Minibinder variants against the Immunity protein 45 domain-containing protein

The target is a bacterial Immunity protein 45 domain-containing protein.

Target sequence: MTSILQPLLELTDDALGHGTVFRFPGVWPHEAMVDLMLFDNPDERHPHGFMVCTGQKAGLILVLLPPESRHPNLRGVRTEWLVSEWAHWIYPECPVGKVRVLRRYPAPIQVEM

Starting binder, 78 residues: SAKEEFRETTKDLIDLFVEHGKVDIPEIKKILEKIEEPKSDDENLQNLYEGVVFLKNNPNPVAMDVRTAASAVYAALQ

Predicted starting complex, target first:
């Protein structure tokens, strides 16, 4: 188990990459908890995006991010950009301080039956 | 065609999703008012329009509602 749910504001990573999950309380009528996943996009104008993972909107693209969001040296979105632009680009109804992160989706657990 | 006409009335919504990422609710309501029901019995176009109507009737849409609706229209009309 390598997935640890951490507050976004406590991360020291310079970049967050493909497969990172962002978990936060949703607003009604959405689910009580919303998960979004960061994904790589093969488009230089929109090198990354966020996809909805939870609820009846699961599988829909939430947003395609601008090139300024990309880290210049590492693969991924600049963490400081994401924090500063959370309300503008991602989910304004939830303060960035309530966002928690899983660096990757946890591997499915085998069910012993 | 009815699909091309529907794409035209949804153009501003699609452009907002593709180019800006930003959601300004008063501006979104103006964009939604311009979207017309497709002149076709095509079930897919009518279902897309029903999603737009649902959003039109929401007095307080949140950003995720707008963005995912725009994303669905964009994907369907490629």
């Amino acid at each position: 188990m390598t997935s640890i749910l951490q507050p976004l504001l406590e991360l020291t990573d310079d970049a967050l990459g493909h497969g990172t999950v962002f978990r936060f309380p949703g607003v009604w009528p959405h689910e009580a908890m919303v998960d979004l996943m960061l994904f790589d996009n093969p488009d230089e104008r929109h090198p990354h995006g966020f996809m909805v993972c939870t609820g009846q909107k699961a599988g829909l693209i939430l947003v395609l991010l601008p090139p300024e969001s990309r880290h210049p040296n590492l693969r991924g979105v600049r963490t400081e950009w994401l924090v500063s632009e959370w309300a503008h680009w991602i989910y304004p109804e939830c303060p960035v301080g309530k966002v928690r992160v899983l660096r990757r989706y946890p591997a499915p657990i085998q069910v012993e039956m | 065609s009815a699909k091309e006409e529907f794409r035209e009335t949804t153009k501003d919504l699609i452009d907002l999703f593709v180019e800006h990422g930003k959601v300004d609710i008063p501006e979104i309501k103006k964009i939604l008012e311009k979207i017309e029901e497709p002149k076709s019995d095509d079930e897919n176009l009518q279902n897309l329009y029903e999603g737009v109507v649902f959003l039109k009737n929401n007095p307080n849409p949140v950003a995720m509602d707008v963005r995912t609706a725009a994303s669905a229209v964009y994907a369907a009309l490629q």

None of these binders has been made or assayed, so all structures and binding effects are predictions.

For A63→N + M64→F, the model expects binding to fall. Both positions sit at the start of binder helix 4. In the starting design, A63 rests on target P92 and makes a backbone hydrogen bond to target E93, while M64 lies among target H30, V52, K57, L62 and Y91. The variant cannot be placed reliably, so its contacts are unknown. Either substitution could disturb this close fit, and the starting design remains the current lead.

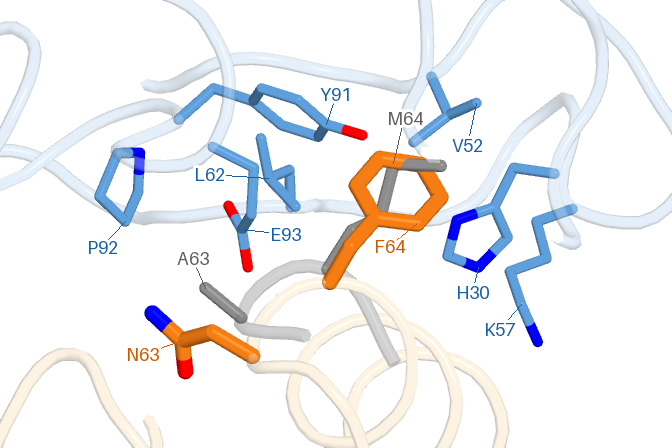
A63→N and M64→F, with old side chains in gray, new ones in orange, and target residues including K57, Y91, P92 and E93 in blue. Only one of the repeated predictions is pictured each time, with dashes for its possible hydrogen bonds; the text goes by what most predictions agree on, which may be fewer bonds.

The F17→I + A63→Y variant looks, in the model, like a much worse binder than the current lead. Binder F17, on helix 1, normally lies against target I61 and L64. No dependable pose emerges after the change. Tyrosine may be too large for the spot beside target P92, but its effect cannot be separated from that of F17→I.

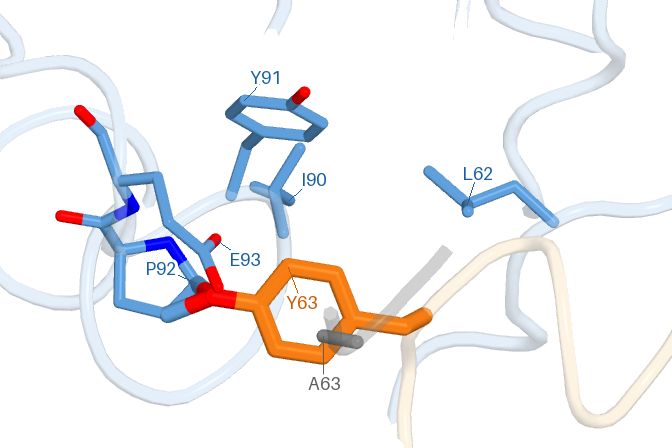
A63→Y beside target L62, I90, Y91, P92 and E93.

When introduced into this binder, F17→L + M64→A is predicted to impair binding severely. Again the complex is too uncertain to read. Alanine lacks the reach of methionine and would probably leave the pocket around target V52, L62 and Y91 unfilled, although the smaller side chain at binder position 17 may also contribute.

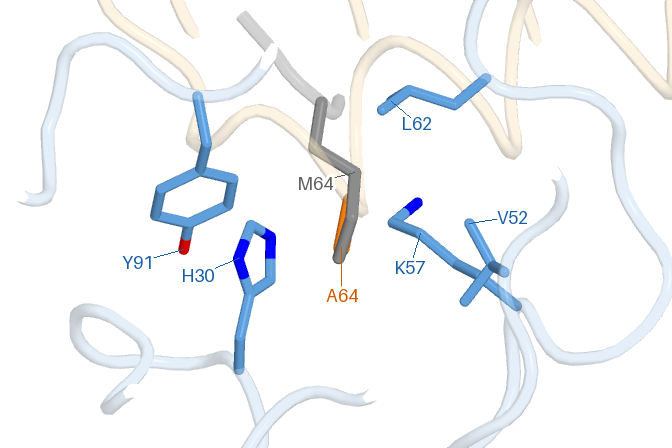
M64→A, overlaid on the earlier design's pose, with target H30, V52, K57, L62 and Y91.

The model's guess is that V62→R + D65→Y greatly weakens binding. In the current lead, V62, in the loop before helix 4, touches target V27, H30 and E93, and D65 forms a hydrogen bond to target H30 and a salt bridge with target K57. There is no trustworthy structure of the variant, but removing an acid and adding a positive charge near that lysine is plausibly unfavorable.

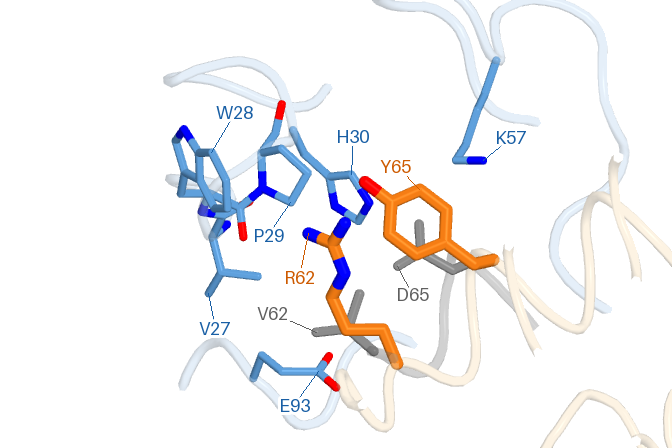
V62→R and D65→Y, overlaid on the earlier design's pose, near target V27, H30, K57 and E93.

The computed verdict on L48→A + A75→V is greatly improved binding. Binder position 48, on helix 3, has no lasting contact with the target in either form, and V75, on helix 4, only grazes target I61. Elsewhere, binder E19 gains a hydrogen bond to target H46, and binder H20 a backbone hydrogen bond to target H88. Binder S71 trades its hydrogen bond to target I61 for packing, while binder F17 and V62 lose their packing on target I61 and E93, respectively. The substituted residues' own contacts do not explain so large a gain, which may come from how the helices settle together. This variant becomes the current lead.

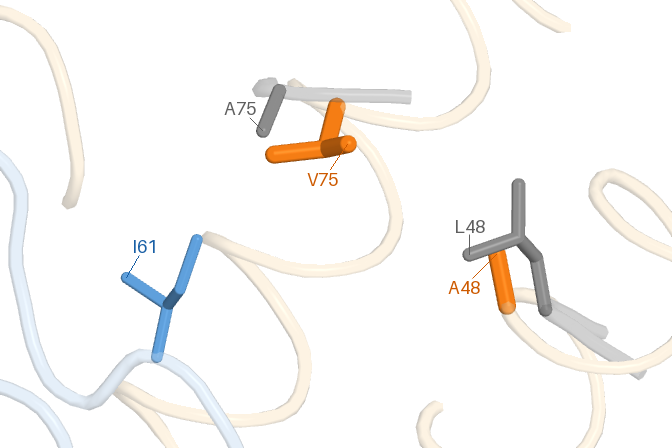
L48→A and A75→V with target I61, the old binder overlaid on the new pose.

T9→S + N60→P + A63→S seems, by prediction, to hurt binding badly. Binder positions 9, on helix 1, and 60, in a loop, make no regular target contact before or after. Binder S63 keeps the backbone hydrogen bond to target E93 but no longer rests on P92. The binder shifts, gaining some packing through F17 and M64 while losing hydrogen bonds to target H46 and H88. Proline may reshape the approach to helix 4, but no single substitution can be blamed.

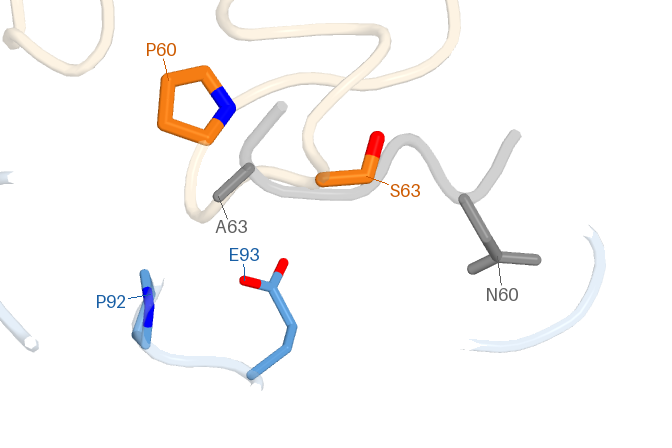
N60→P and A63→S with target P92 and E93.

For K22→M + M64→I + T68→R, the model expects binding to fall sharply. In the current lead, loop residue K22 has no persistent target contact, M64 fills its pocket, and T68, on helix 4, lies against target K57, L60 and L62. The variant has no reliable placement. A branched isoleucine may fit the pocket poorly, and arginine would bring bulk and like charge next to target K57.

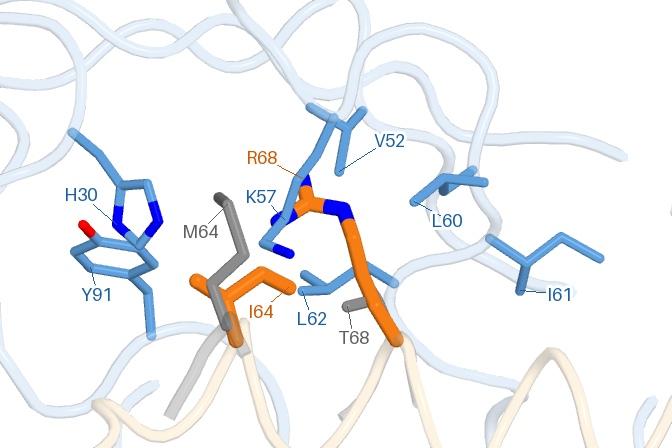
M64→I and T68→R, overlaid on the earlier design's pose, among target residues including V52, K57, L60, L62 and Y91.

The E19→N + F54→E variant looks like a much better binder than the current lead in the prediction. Binder E19, on helix 1, had a salt bridge with target R45 and a hydrogen bond to target H46, and N19 keeps neither. Position 54, on helix 3, has no steady partner on the target in either form. The pose moves, so that binder F17 lies against target I61 and L64 and binder H20 bonds to the backbone of target H88, while binder R67 loses its hold on target L62 and H88. These contacts do not readily account for the gain, but they suggest that the salt bridge is dispensable. Both substitutions are carried forward.

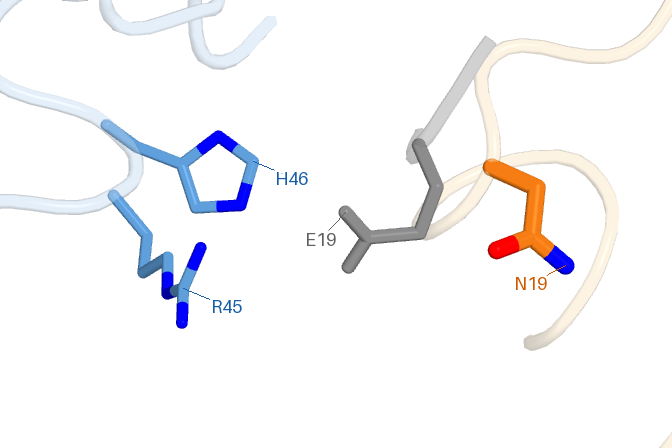
E19→N beside target R45 and H46.

When introduced into the current lead, F17→K + H20→F + V62→F is expected to impair binding greatly. On helix 1, K17 gives up the hydrophobic contact with target I61 and L64. H20 had packed against target H88 and W89 and bonded to the H88 backbone, whereas F20, with no polar side-chain atoms, merely brushes H88. The pose shifts, and binder F62 adds target P29 and H30 to the valine's contacts with V27 and E93. The losses on helix 1 may outweigh this wider coverage.

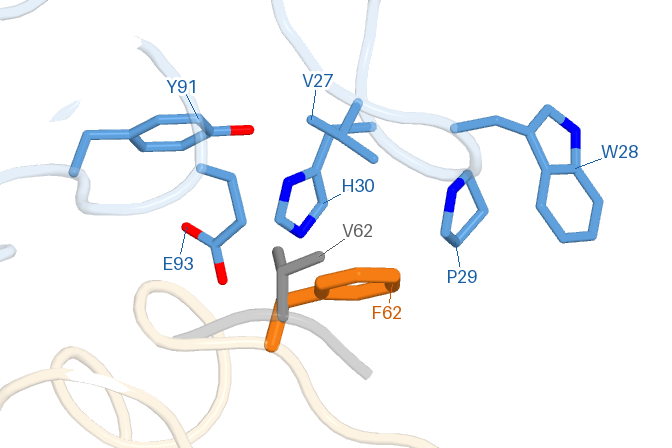
V62→F with target V27, W28, P29, H30, Y91 and E93.

The model's guess is that F17→V + V18→Q + A63→S strengthens binding. Binder V17 leaves target I61 and L64 and only skims W89. Its neighbor Q18 reaches the backbone of target L64 with a hydrogen bond, where valine had just grazed target H46. Binder S63 keeps the alanine's contacts and adds a hydrogen bond to target E93, a good partner for a small hydroxyl group. In the shifted pose, binder E54 forms a salt bridge with target K57 and binder R67 regains target L62, though binder H20 loses its packing. The new polar contacts may explain the gain, but the credit belongs to the set, particularly as A63→S also appeared in a much poorer variant. This design becomes the current lead.

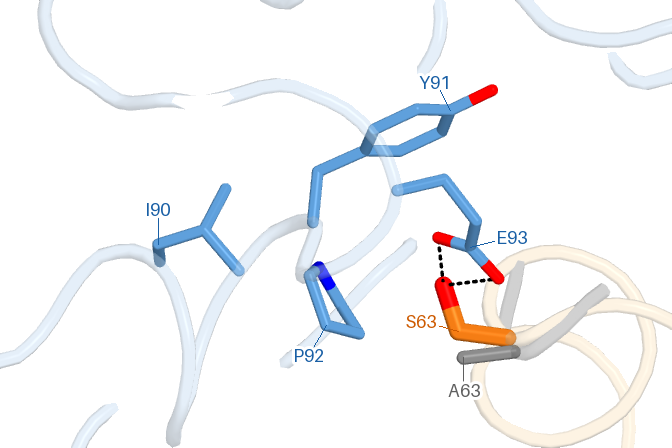
A63→S beside target I90, Y91, P92 and E93.

The predicted verdict on V62→N + R67→W is greatly reduced binding. Binder R67, on helix 4, lies along target L62 and W89 and hydrogen bonds to the backbone of H88, W89 and I90, where a short target helix ends. Tryptophan packs more widely there but makes none of those bonds, which suggests that the site needs hydrogen bond donors more than bulk. Binder N62 also swaps target V27 for packing and a hydrogen bond with H30, and binder Q18 loses its bond to target L64.

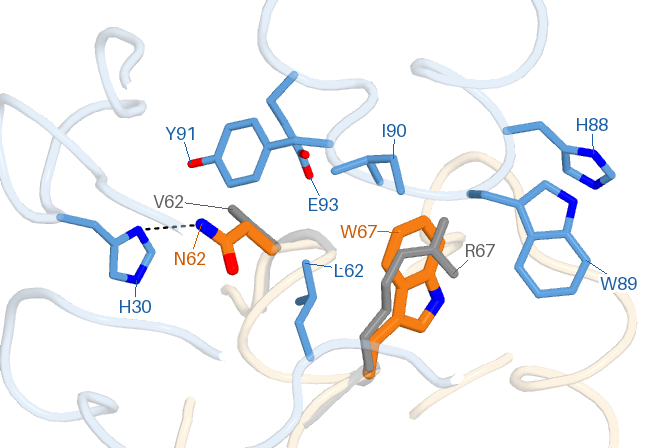
V62→N and R67→W with target residues including H30, L62, H88, W89 and I90.

M64→L + D65→Y + R67→F seems to hurt modelled binding a great deal. Leucine touches the same target residues as methionine. Binder Y65 spreads over target H30, E31, Q56 and K57 and hydrogen bonds to E31 and Q56, but forfeits the aspartate's salt bridge to K57 and bond to H30. Binder F67 retains only target L62, and the bond from binder Q18 is lost again. The added contacts apparently cannot replace those made by the charged side chains.

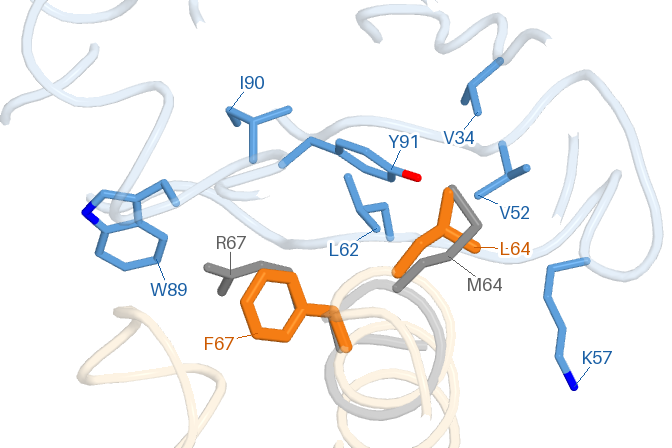
M64→L and R67→F with target residues including V52, K57, L62, W89 and Y91.

For Q18→F + V62→I, the model expects binding to fall. Binder F18 lies against target H46 and L64 but cannot make the glutamine's hydrogen bond. Binder I62 contacts target H30, Y91 and E93 in place of V27. Although binder Y74 gains a bond to target R45, binder E54, D65 and R67 lose their polar links to target K57, H30 and I90, respectively. Exchanging polar contacts for hydrophobic ones appears to be a poor trade here.

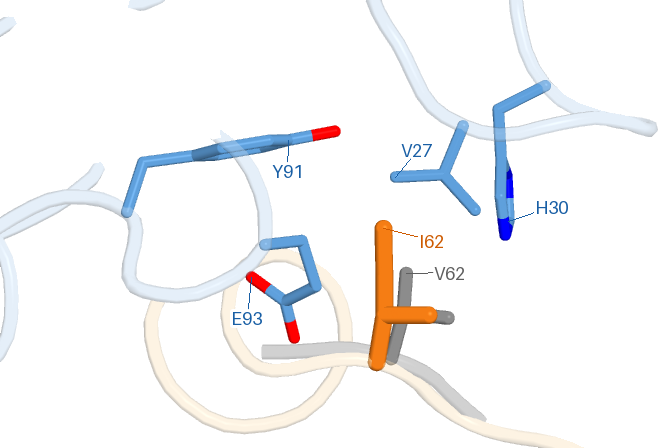
V62→I with target V27, H30, Y91 and E93.

The M64→F + R67→F variant looks like a far worse binder than the current lead, as computed. Binder F64 keeps the methionine's partners and adds target H30 and V34, so the pocket can admit a ring. Binder F67 again holds only target L62, and the polar contacts of binder Q18 and E54 disappear. Losing the arginine's bonds to the target backbone is a likely cause, though a cost from F64 cannot be excluded.

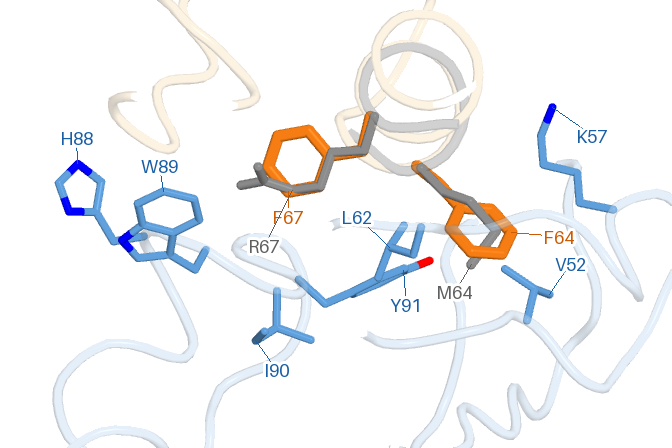
M64→F and R67→F with target V52, K57, L62 and H88 through Y91.

When introduced into this binder, S63→V + V75→R is predicted to impair binding strongly. Binder V63 keeps the packing on target P92 and the backbone bond to target E93, but presents a nonpolar side chain to that glutamate in place of a hydroxyl. Binder R75 lies against target I61, where valine had only light contact with I61 and L64. The other contacts hold, so the cost may lie in the lost hydrogen bond, in a long charged residue beside a hydrophobic patch, or in both.

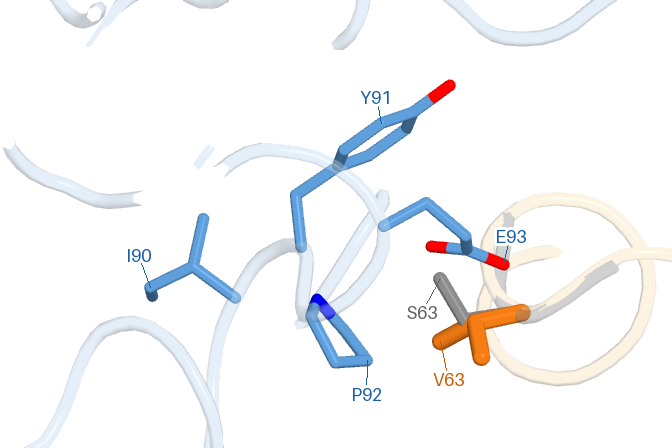
S63→V beside target I90, Y91, P92 and E93.

The model's guess is that M64→F + R67→K greatly weakens binding. Binder F64 makes the same broadened contacts as before. K67 preserves the positive charge and the contact with target L62, but bonds only to the backbone of W89, and binder E54 loses its salt bridge. Charge alone seems insufficient, perhaps because arginine's broad guanidinium group can span several backbone carbonyls more readily than lysine's amine. As M64→F is also present, this remains an inference.

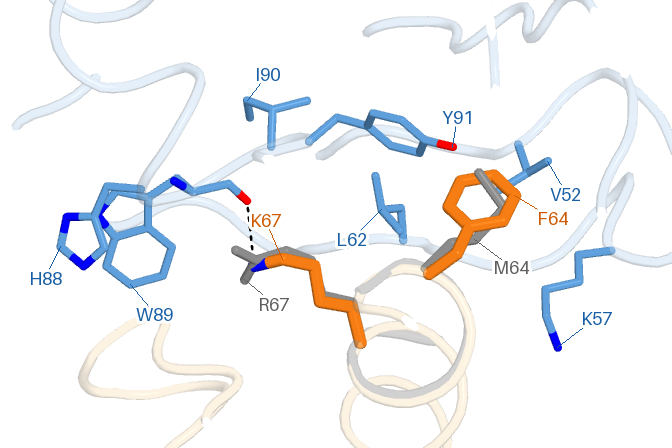
M64→F and R67→K with target V52, K57, L62 and H88 through Y91.

The best design overall carries F17→V + V18→Q + E19→N + L48→A + F54→E + A63→S + A75→V. It is predicted to bind much better than the starting design, and its interface is modelled with confidence.

Final sequence: SAKEEFRETTKDLIDLVQNHGKVDIPEIKKILEKIEEPKSDDENLQNAYEGVVELKNNPNPVSMDVRTAASAVYVALQ

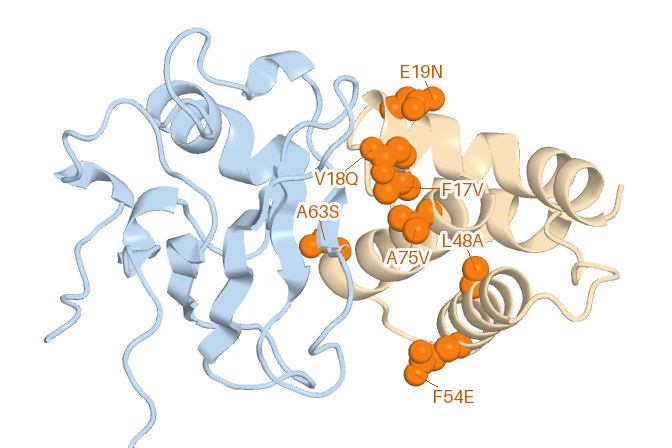
The whole final complex, with the target in pale blue, the binder in pale orange, and side chains that differ from the start as orange spheres.

The predictions favor an interface carried by binder helix 4. Position 64 suits a flexible, hydrophobic methionine among target V52, K57, L62 and Y91. Position 65 suits an aspartate that pairs with target H30 and K57, and position 67 an arginine that bonds to the target backbone from H88 to I90. Every variant that replaces one of these fares worse, although none changes it alone. Position 63 is best kept small, with serine able to bond to target E93, and valine remains the choice at loop position 62. Farther along, binder T68 and S71 lie against target L60 to L62, binder Y74 meets target H46 and L64, and binder Q78 bonds to target R45.

Around that helix, the predictions favor polar support: Q18 to the backbone of target L64, H20 to target H88, and E54 to target K57. Binder A48 and V75 are worth keeping as a pair despite their scant target contact, and position 17 need not be aromatic. The combinations to avoid are those that put larger residues at binder positions 62 or 63, aromatic rings in place of the polar residues at 18, 20, 65 or 67, or positive charges at 17, 68 or 75. In these models, wider packing does not make up for lost hydrogen bonds and salt bridges at the start of helix 4.